Student: Which surface does the binder cover on LicT, the BglG family transcription antiterminator from Mediterraneibacter?

Tutor: A mostly helical face with adjoining loops, mixing hydrophobic and charged side chains. All structures and effects on binding here are model predictions, untested by any assay.

Student: The target sequence is MQITRVLNTNAVLSADSDSNEIVLLGRGIGFKARPGDNVDETKIEKRFTLNDKKQLSRFRELLEQIPSEYIFVAEQAISFAKRFYNLQLNESIHISLADHLHSAVENAKLGIQIPNSLLLDIKQYYPREYEIGQQTITFVDDRLHIKLPEDEWGFVAMHFVNAQYGKENTNIKKIITFVRDVNNFILNELDIKPDEDSLFYHRYMTHLNFFAQRVAGGVHYSDDNDIELSLLKKHYREEYKVSCDVANYIKKNYHFKPNKDEIMYLTIHLAHITRHAV

The starting minibinder, our first template, is ESIKEEFEEAKKELKEEFERAEKELDDGDGDPFEEFLDAADDALANFDDFRRRFYARFGFFFDDDDDEELNELLSRLMRLLARLFRRLLRRLER

In silico complex, binder last:
């Protein structure tokens, strides 16, 4: 594998077998290296196969602007999240997390503390991401000897939530508050206590997150298959009624009308969590 | 484009999944409503897994036309579930 460009002492560009650009990170991987040299594969700590030229440009710019230590801490956190929780994460997190950690440490050095108004909601509804946030701040302390406050566990968690469910320009705060508000409404209407450790609750929460993302995006679509669903509505009448009440709640509070397919999708999830309620 | 090809492949896989589910339902001898709900749960989980992988890979390229394609796939899923449920009800009449 040959170096096509040296970005800095700790980062080089190369190409994969399909001639796609690869960013290779490793301590000293670019030291005294030149284009055309073979990559010292023993120094590769992380590789990025970047499919998006915009993301590649942003990543190159970031590597020039901030100390590489923040990139390595972010990579350690992302590796932890993938290894322990098997998360599917958009590649933008490599940029957004490193940039955030740099800003958070700089704020801490200036005595600036930014409170996270969603910290308790994140802990309750995104416990895996909250734990990743806690571990990330431990990595920051270990590497940079700066102990960031618990609010930063929440901010880091928000980056991991956004990398799973967000699109470009997603308002992650809106996704988190939607999930909280709609879940509370549903559980009150069903009058159930779900088994929060069950696979069915987990799948239901995943659905709520993607539903939140659609509502945050404000995309409207057609609603023309009602007749085909009539038998399902009749059989799951109670769950369907709650789903319609949810749709009215969302219309009132988020100015978004879910289509009939989203209502039926929710209805099936409610049937599962109801059957397996504690 | 690559995104449109992903959606067309997903539609084919969804159709094949439900053809298999219909055959299993015809041959089943358990509680037909439980069998339907299990099949529906599996189908919804597969769709959510497709969405998760899709957003991980393409989330920053995603536009309003791509949201419409995703909605079309969801609509297909719901129509296939409705068809499966009608097949279940016909089994109960035997």
């Amino acid at each position: 594998m040959q170096i096509t460009r040296v970005l800095n002492t700790n980062a080089v560009l190369s190409a994969d077998s399909d001639s796609n650009e690869i960013v290779l990170l490793g301590r000293g991987i670019g030291f005294k290296a030149r284009p055309g040299d073979n990559v010292d594969e023993t120094k590769i700590e992380k590789r990025f196969t970047l499919n998006d030229k915009k993301q590649l440009s942003r990543f190159r710019e970031l590597l020039e602007q901030i100390p590489s230590e923040y990139i390595f801490v972010a990579e350690q956190a992302i590796s932890f999240a993938k290894r322990f929780y098997n998360l599917q994460l958009n590649e933008s997190i490599h940029i957004s997390l490193a940039d955030h950690l740099h800003s958070a440490v700089e704020n801490a050095k200036l005595g600036i503390q930014i409170p996270n108004s969603l910290l308790l909601d994140i802990k309750q509804y995104y416990p895996r991401e909250y734990e990743i946030g806690q571990q990330t701040i431990t990595f920051v302390d270990d590497r940079l000897h700066i102990k960031l406050p618990e609010d930063e566990w929440g901010f880091v968690a928000m980056h991991f939530v956004n990398a799973q469910y967000g699109k470009e320009n997603t308002n992650i705060k809106k996704i988190i508050t939607f999930v909280r508000d709609v879940n509370n409404f549903i559980l009150n209407e069903l009058d159930i206590k779900p088994d929060e450790d069950s696979l069915f609750y987990h799948r239901y929460m995943t659905h709520l997150n993607f539903f939140a993302q659609r509502v945050a995006g404000g995309v409207h679509y057609s609603d023309d298959n009602d007749i085909e669903l009539s038998l399902l509505k009749k059989h799951y009448r109670e769950e369907y009624k709650v789903s319609c009440d949810v749709a009215n709640y969302i219309k009132k509070n988020y100015h978004f009308k879910p289509n009939k397919d989203e209502i039926m999708y929710l209805t099936i999830h409610l049937a599962h969590i109801t059957r397996h309620a504690v | 484009e690559s995104i449109k090809e992903e959606f067309e492949e997903a539609k084919k896989e969804l159709k094949e999944e439900f053809e298999r589910a219909e055959k299993e339902l015809d041959d089943g001898d358990g509680d037909p409503f439980e069998e339907f709900l299990d099949a529906a749960d599996d189908a919804l989980a597969n769709f959510d897994d497709f969405r998760r992988r899709f957003y991980a890979r393409f989330g920053f390229f995603f536009d309003d036309d791509d949201d419409e394609e995703l909605n079309e796939l969801l609509s297909r899923l719901m129509r296939l579930l409705a068809r499966l449920f009608r097949r279940l009800l016909r089994r109960l009449e035997r």

The first round substitutes the binder with p.Leu44Ala. What does that leucine touch?

Tutor: From helix 2, it rests against the target's Tyr265, Ile268 and His269. Alanine is predicted to impair binding severely, and no reliable pose emerges. A methyl group probably leaves this largely hydrophobic site underfilled.

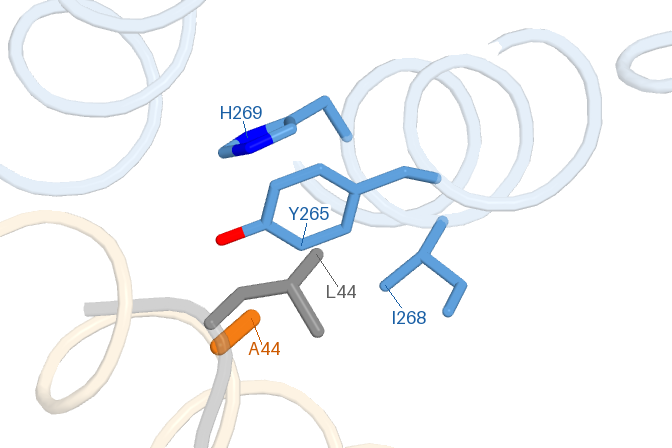
The p.Leu44Ala site with target Tyr265, Ile268 and His269, with the old side chain gray, the new one orange and target residues blue. These views use one predicted model apiece and draw its polar contacts as dashes; the text follows the consensus of the predictions, so the two can differ.

Student: What about p.Leu81Tyr, in helix 3?

Tutor: Leu81 has no consistent target contact. The prediction is essentially unchanged. Tyrosine reaches the target's Tyr265, but binder Phe36 and Phe61 lose contacts, perhaps offsetting the gain.

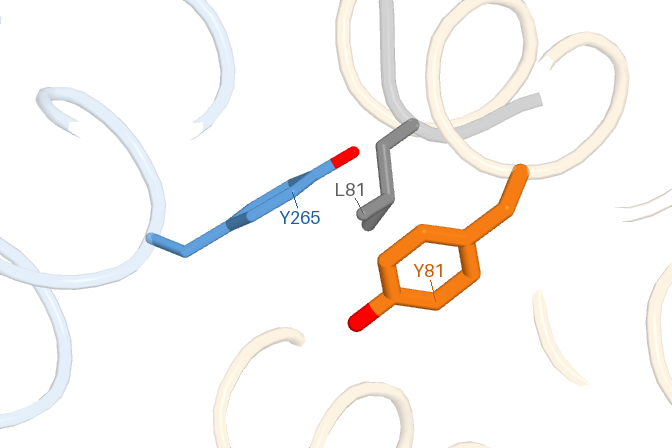
The p.Leu81Tyr site with target Tyr265, the old binder overlaid on the new pose.

Student: And p.Arg51Gln/p.Tyr55Met?

Tutor: Both are in helix 2. Arg51 lies against the target's Phe210, near the like-charged Arg214. Tyr55 contacts Lys167, Phe210 and Gln213, hydrogen-bonding to Gln213 and, through its backbone, Asn90. The pair comes out level in the prediction. Gln51 keeps Phe210, while Met55 keeps all but Gln213, suggesting that hydrogen bond is dispensable, at least in this combination.

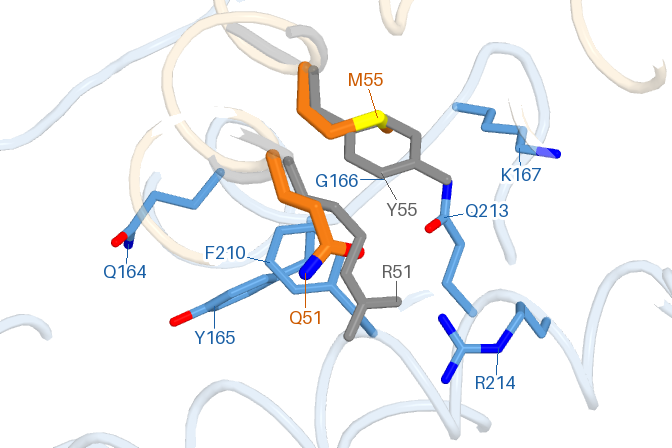
The p.Arg51Gln/p.Tyr55Met sites with target residues including Lys167, Phe210, Gln213 and Arg214.

Student: How does p.Leu44Arg/p.Arg79Lys fare?

Tutor: Leu44 has its Tyr265, Ile268 and His269 contacts, while Arg79 in helix 3 has no lasting partner. Together the substitutions are predicted to destabilize the complex. Arg44 retains Tyr265 and hydrogen-bonds to His269 but loses Ile268; Lys79 only grazes Asn225. Poorer hydrophobic packing at 44 would fit the alanine result, though this round cannot separate the substitutions.

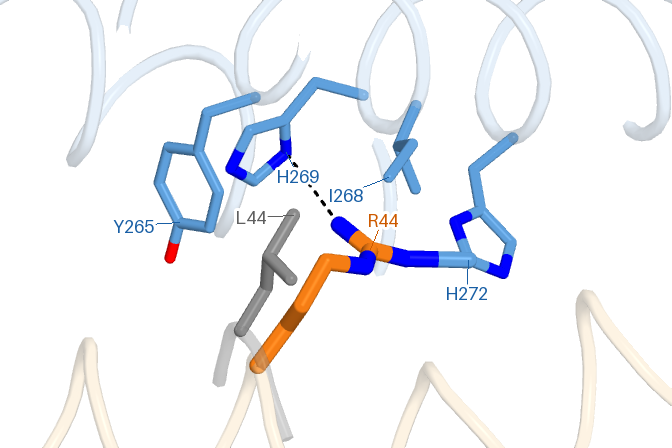
The p.Leu44Arg site with target Tyr265, Ile268, His269 and His272.

Student: What happens with p.Glu34Gln/p.Leu74Gln?

Tutor: Glu34 in helix 2 forms a salt bridge with the target's Arg275, and Leu74 in helix 3 leans on Tyr265. Predicted binding stays about the same. Gln34 hydrogen-bonds to Arg275, while Gln74 keeps Tyr265 and adds a hydrogen bond to Glu262. These polar contacts may compensate for what is lost.

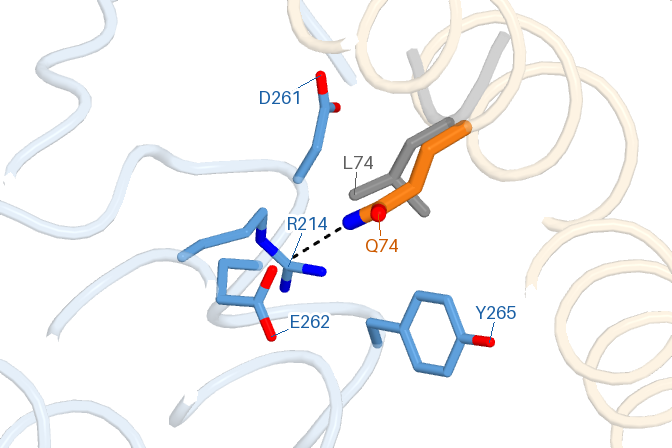
The p.Leu74Gln site with target Arg214, Asp261, Glu262 and Tyr265.

Student: And p.Tyr55Ala?

Tutor: The tyrosine spans the target's Lys167, Phe210 and Gln213, with its backbone bonded to Asn90. Alanine comes out far behind in the prediction, without a dependable pose. Since methionine is tolerated in its paired round, this position probably needs bulk more than an aromatic ring.

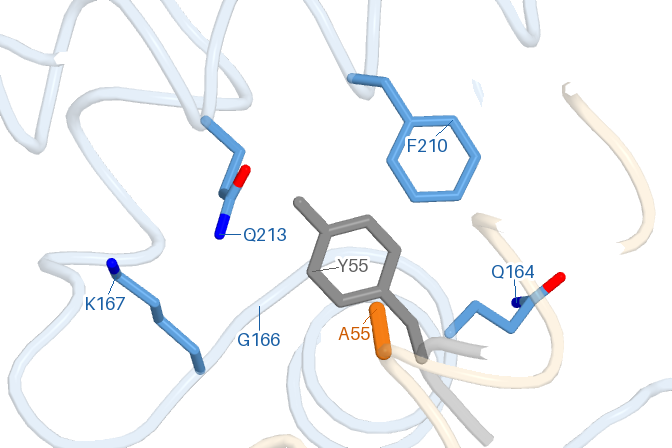
The p.Tyr55Ala site with target residues including Lys167, Phe210 and Gln213.

Student: What does p.Ala82Leu do?

Tutor: Ala82 in helix 3 only brushes the target's Glu228 and Leu229. Leucine is predicted to stabilize the complex greatly, and this design becomes the template. Leu82 meets Ile227 and Asp261, plausibly filling space that alanine leaves open. Binder Leu89 also reaches Ile227, and Ser75 hydrogen-bonds to the backbone of target Tyr221.

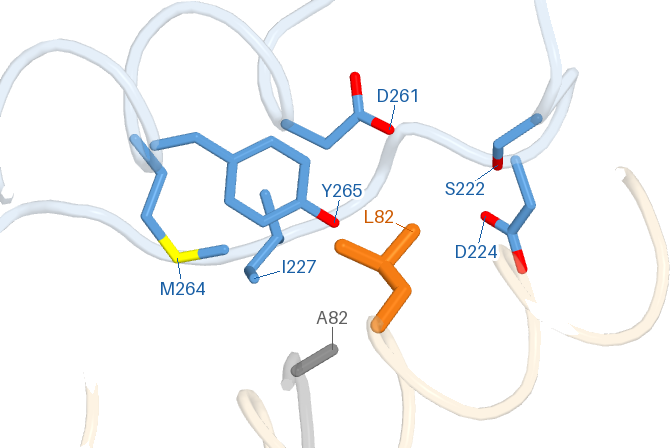
The p.Ala82Leu site with target residues including Ile227 and Asp261, the old binder overlaid on the new pose.

Student: On that template, what about p.Asp48Ile/p.Leu92Pro?

Tutor: Asp48 in helix 2 touches the target's Thr206 and Phe210; Leu92, near the end of helix 3, touches Leu231. The pair is predicted to impair binding sharply. Ile48 keeps only Thr206, and Pro92 has no regular contact. Proline may disrupt the helix and isoleucine may suit its polar neighbor poorly, but neither is tried alone.

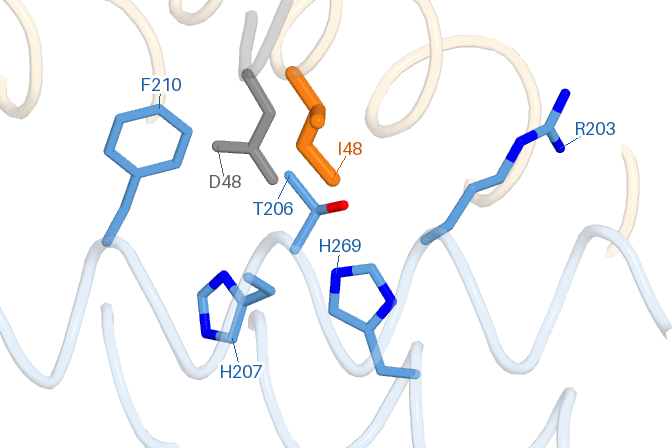
The p.Asp48Ile site with target residues including Thr206 and Phe210.

Student: And p.Asp63Thr?

Tutor: Asp63 sits in the loop between helices 2 and 3, with no persistent target contact. Threonine falls far behind in the prediction. It finds no partner either, and although binder Ser75 loses its bond to Tyr221, the contacts do not explain so large an effect.

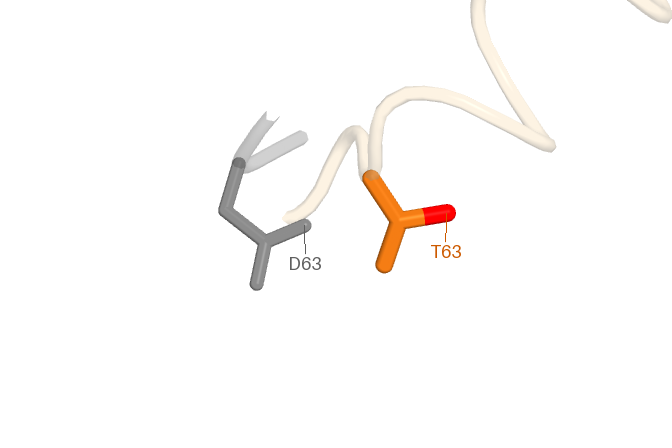
The p.Asp63Thr site, the old binder overlaid on the new pose, with no target residue close enough to draw.

Student: How about p.Asp38Tyr?

Tutor: This helix 2 aspartate hydrogen-bonds to the target's His272 and forms a salt bridge with Arg275. The substitution is predicted to destabilize the complex substantially. Tyrosine lies against Phe200 and His272 and hydrogen-bonds to His276, but that apparently cannot replace a compact acid beside the arginine.

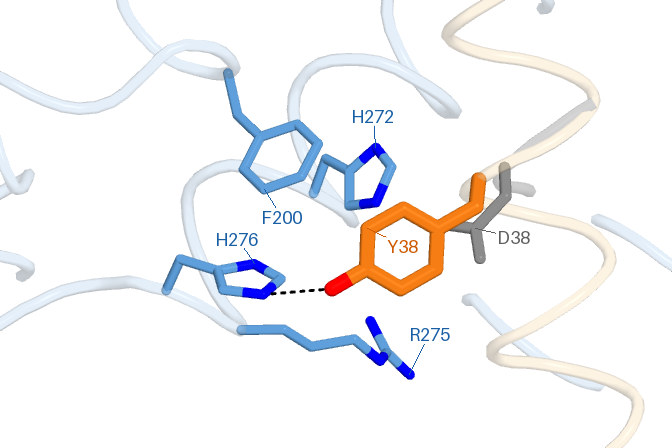
The p.Asp38Tyr site with target Phe200, His272, Arg275 and His276.

Student: And p.Asp42Ala, one turn along?

Tutor: Asp42 makes a salt bridge with the target's Arg203. Alanine is predicted to impair binding. It scarcely reaches the arginine, so the lost charge pairing is the likely cause.

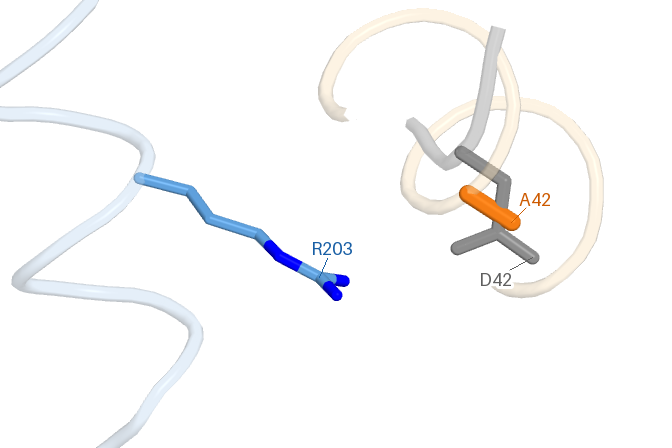
The p.Asp42Ala site with target Arg203.

Student: What comes of p.Ala56Ser?

Tutor: Ala56 in helix 2 nestles against the target's Gln88 and Leu89, its backbone hydrogen-bonded to Asn90. The prediction puts serine far behind. It bonds to the backbone of Leu89 instead, and the binder shifts, losing contacts with Leu231, Leu232 and Tyr221 while gaining others. The hydroxyl may force a different fit against this loop.

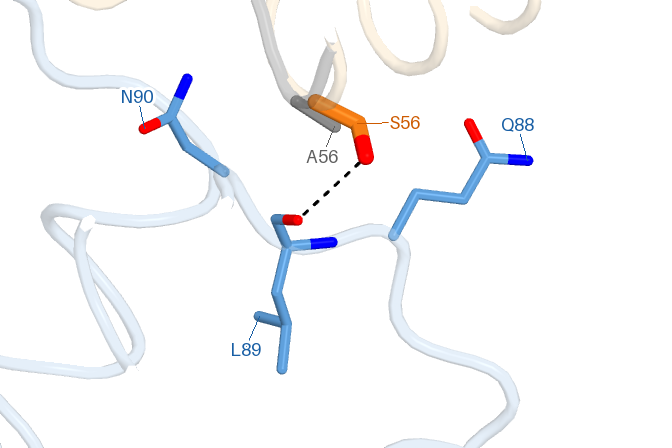
The p.Ala56Ser site with target Gln88, Leu89 and Asn90.

Student: And p.Arg52Phe?

Tutor: Arg52, also in helix 2, touches the target's Gln88 and hydrogen-bonds to Thr206. With phenylalanine, the design comes out behind in the prediction. The ring contacts Gln88, Tyr165, Thr206 and Phe210 but cannot make that hydrogen bond, which may matter more than the added packing.

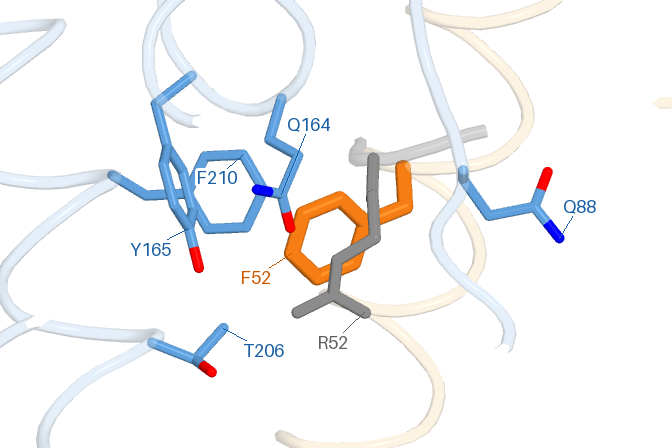
The p.Arg52Phe site with target residues including Gln88, Tyr165, Thr206 and Phe210.

Student: What about p.Asp42Gln?

Tutor: Here again the aspartate pairs with the target's Arg203. Glutamine is predicted to impair binding strongly, despite hydrogen-bonding to that arginine. Both neutral replacements point to a need for negative charge, though the contacts leave unclear why glutamine costs more than alanine.

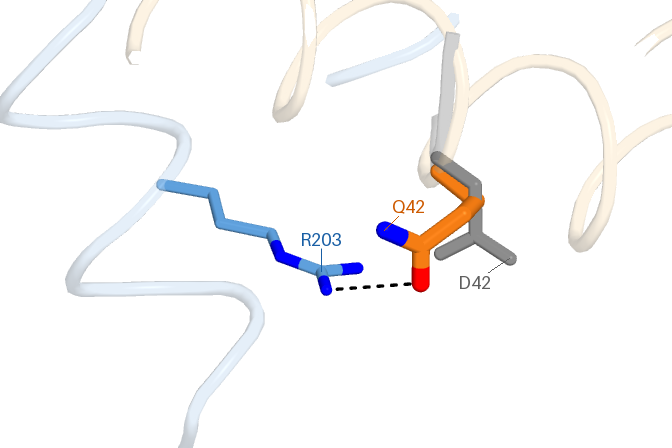
The p.Asp42Gln site with target Arg203.

Student: And p.Arg51His/p.Arg86Lys?

Tutor: Arg51 touches the target's Phe210 near Arg214, while Arg86 in helix 3 contacts Ile227 and hydrogen-bonds to the backbone of Asp226. This pair is predicted to improve binding and becomes the template. His51 keeps Phe210 without the charge repulsion, and Lys86 keeps Ile227 while forming a salt bridge with Asp224. Either could contribute, though glutamine also removes the charge at 51, with no gain in its own pair.

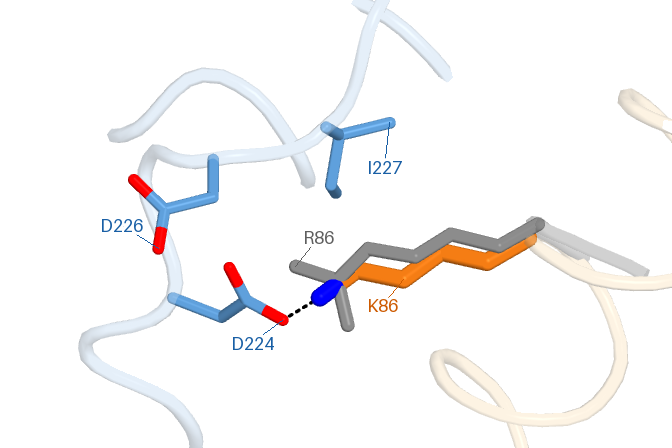
The p.Arg86Lys site with target Asp224, Asp226 and Ile227.

Student: Which design is best overall?

Tutor: The one carrying p.Arg51His/p.Ala82Leu/p.Arg86Lys. It comes out far ahead of the start in the prediction, with a confidently modelled interface.

Its sequence is ESIKEEFEEAKKELKEEFERAEKELDDGDGDPFEEFLDAADDALANFDDFHRRFYARFGFFFDDDDDEELNELLSRLMRLLLRLFKRLLRRLER

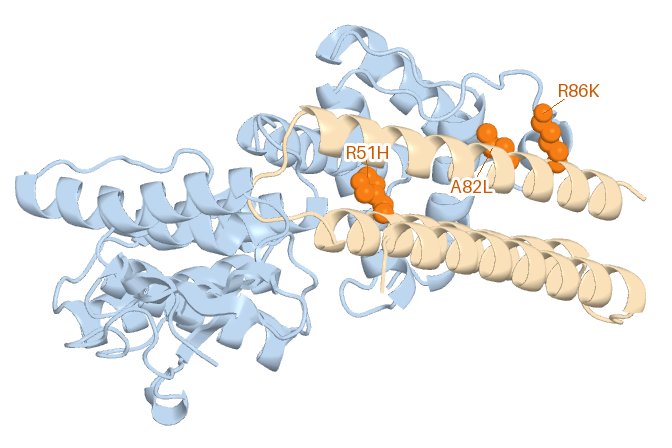
The whole final complex, target pale blue and binder pale orange, with side chains that differ from the start as orange spheres.

Student: So what does this target want from a binder?

Tutor: The predictions favor hydrophobic bulk at binder position 44, against the target's Tyr265, Ile268 and His269, and a large side chain at 55. They favor leucine at 82, which lies against Asp261 and Tyr265 in the final model, and aspartates at 38 and 42, toward the target's His272, Arg275 and Arg203. Ala56, Arg52 and Asp63 are best kept, and His51 and Lys86 are favored as a pair.

They disfavor shrinking 44 or 55 to alanine, neutralizing 38 or 42, adding a hydroxyl at 56, and combining Ile48 with Pro92. Aromatic rings at 38 or 52 fare poorly too, suggesting that extra packing there does not repay the loss of a well-placed salt bridge or hydrogen bond.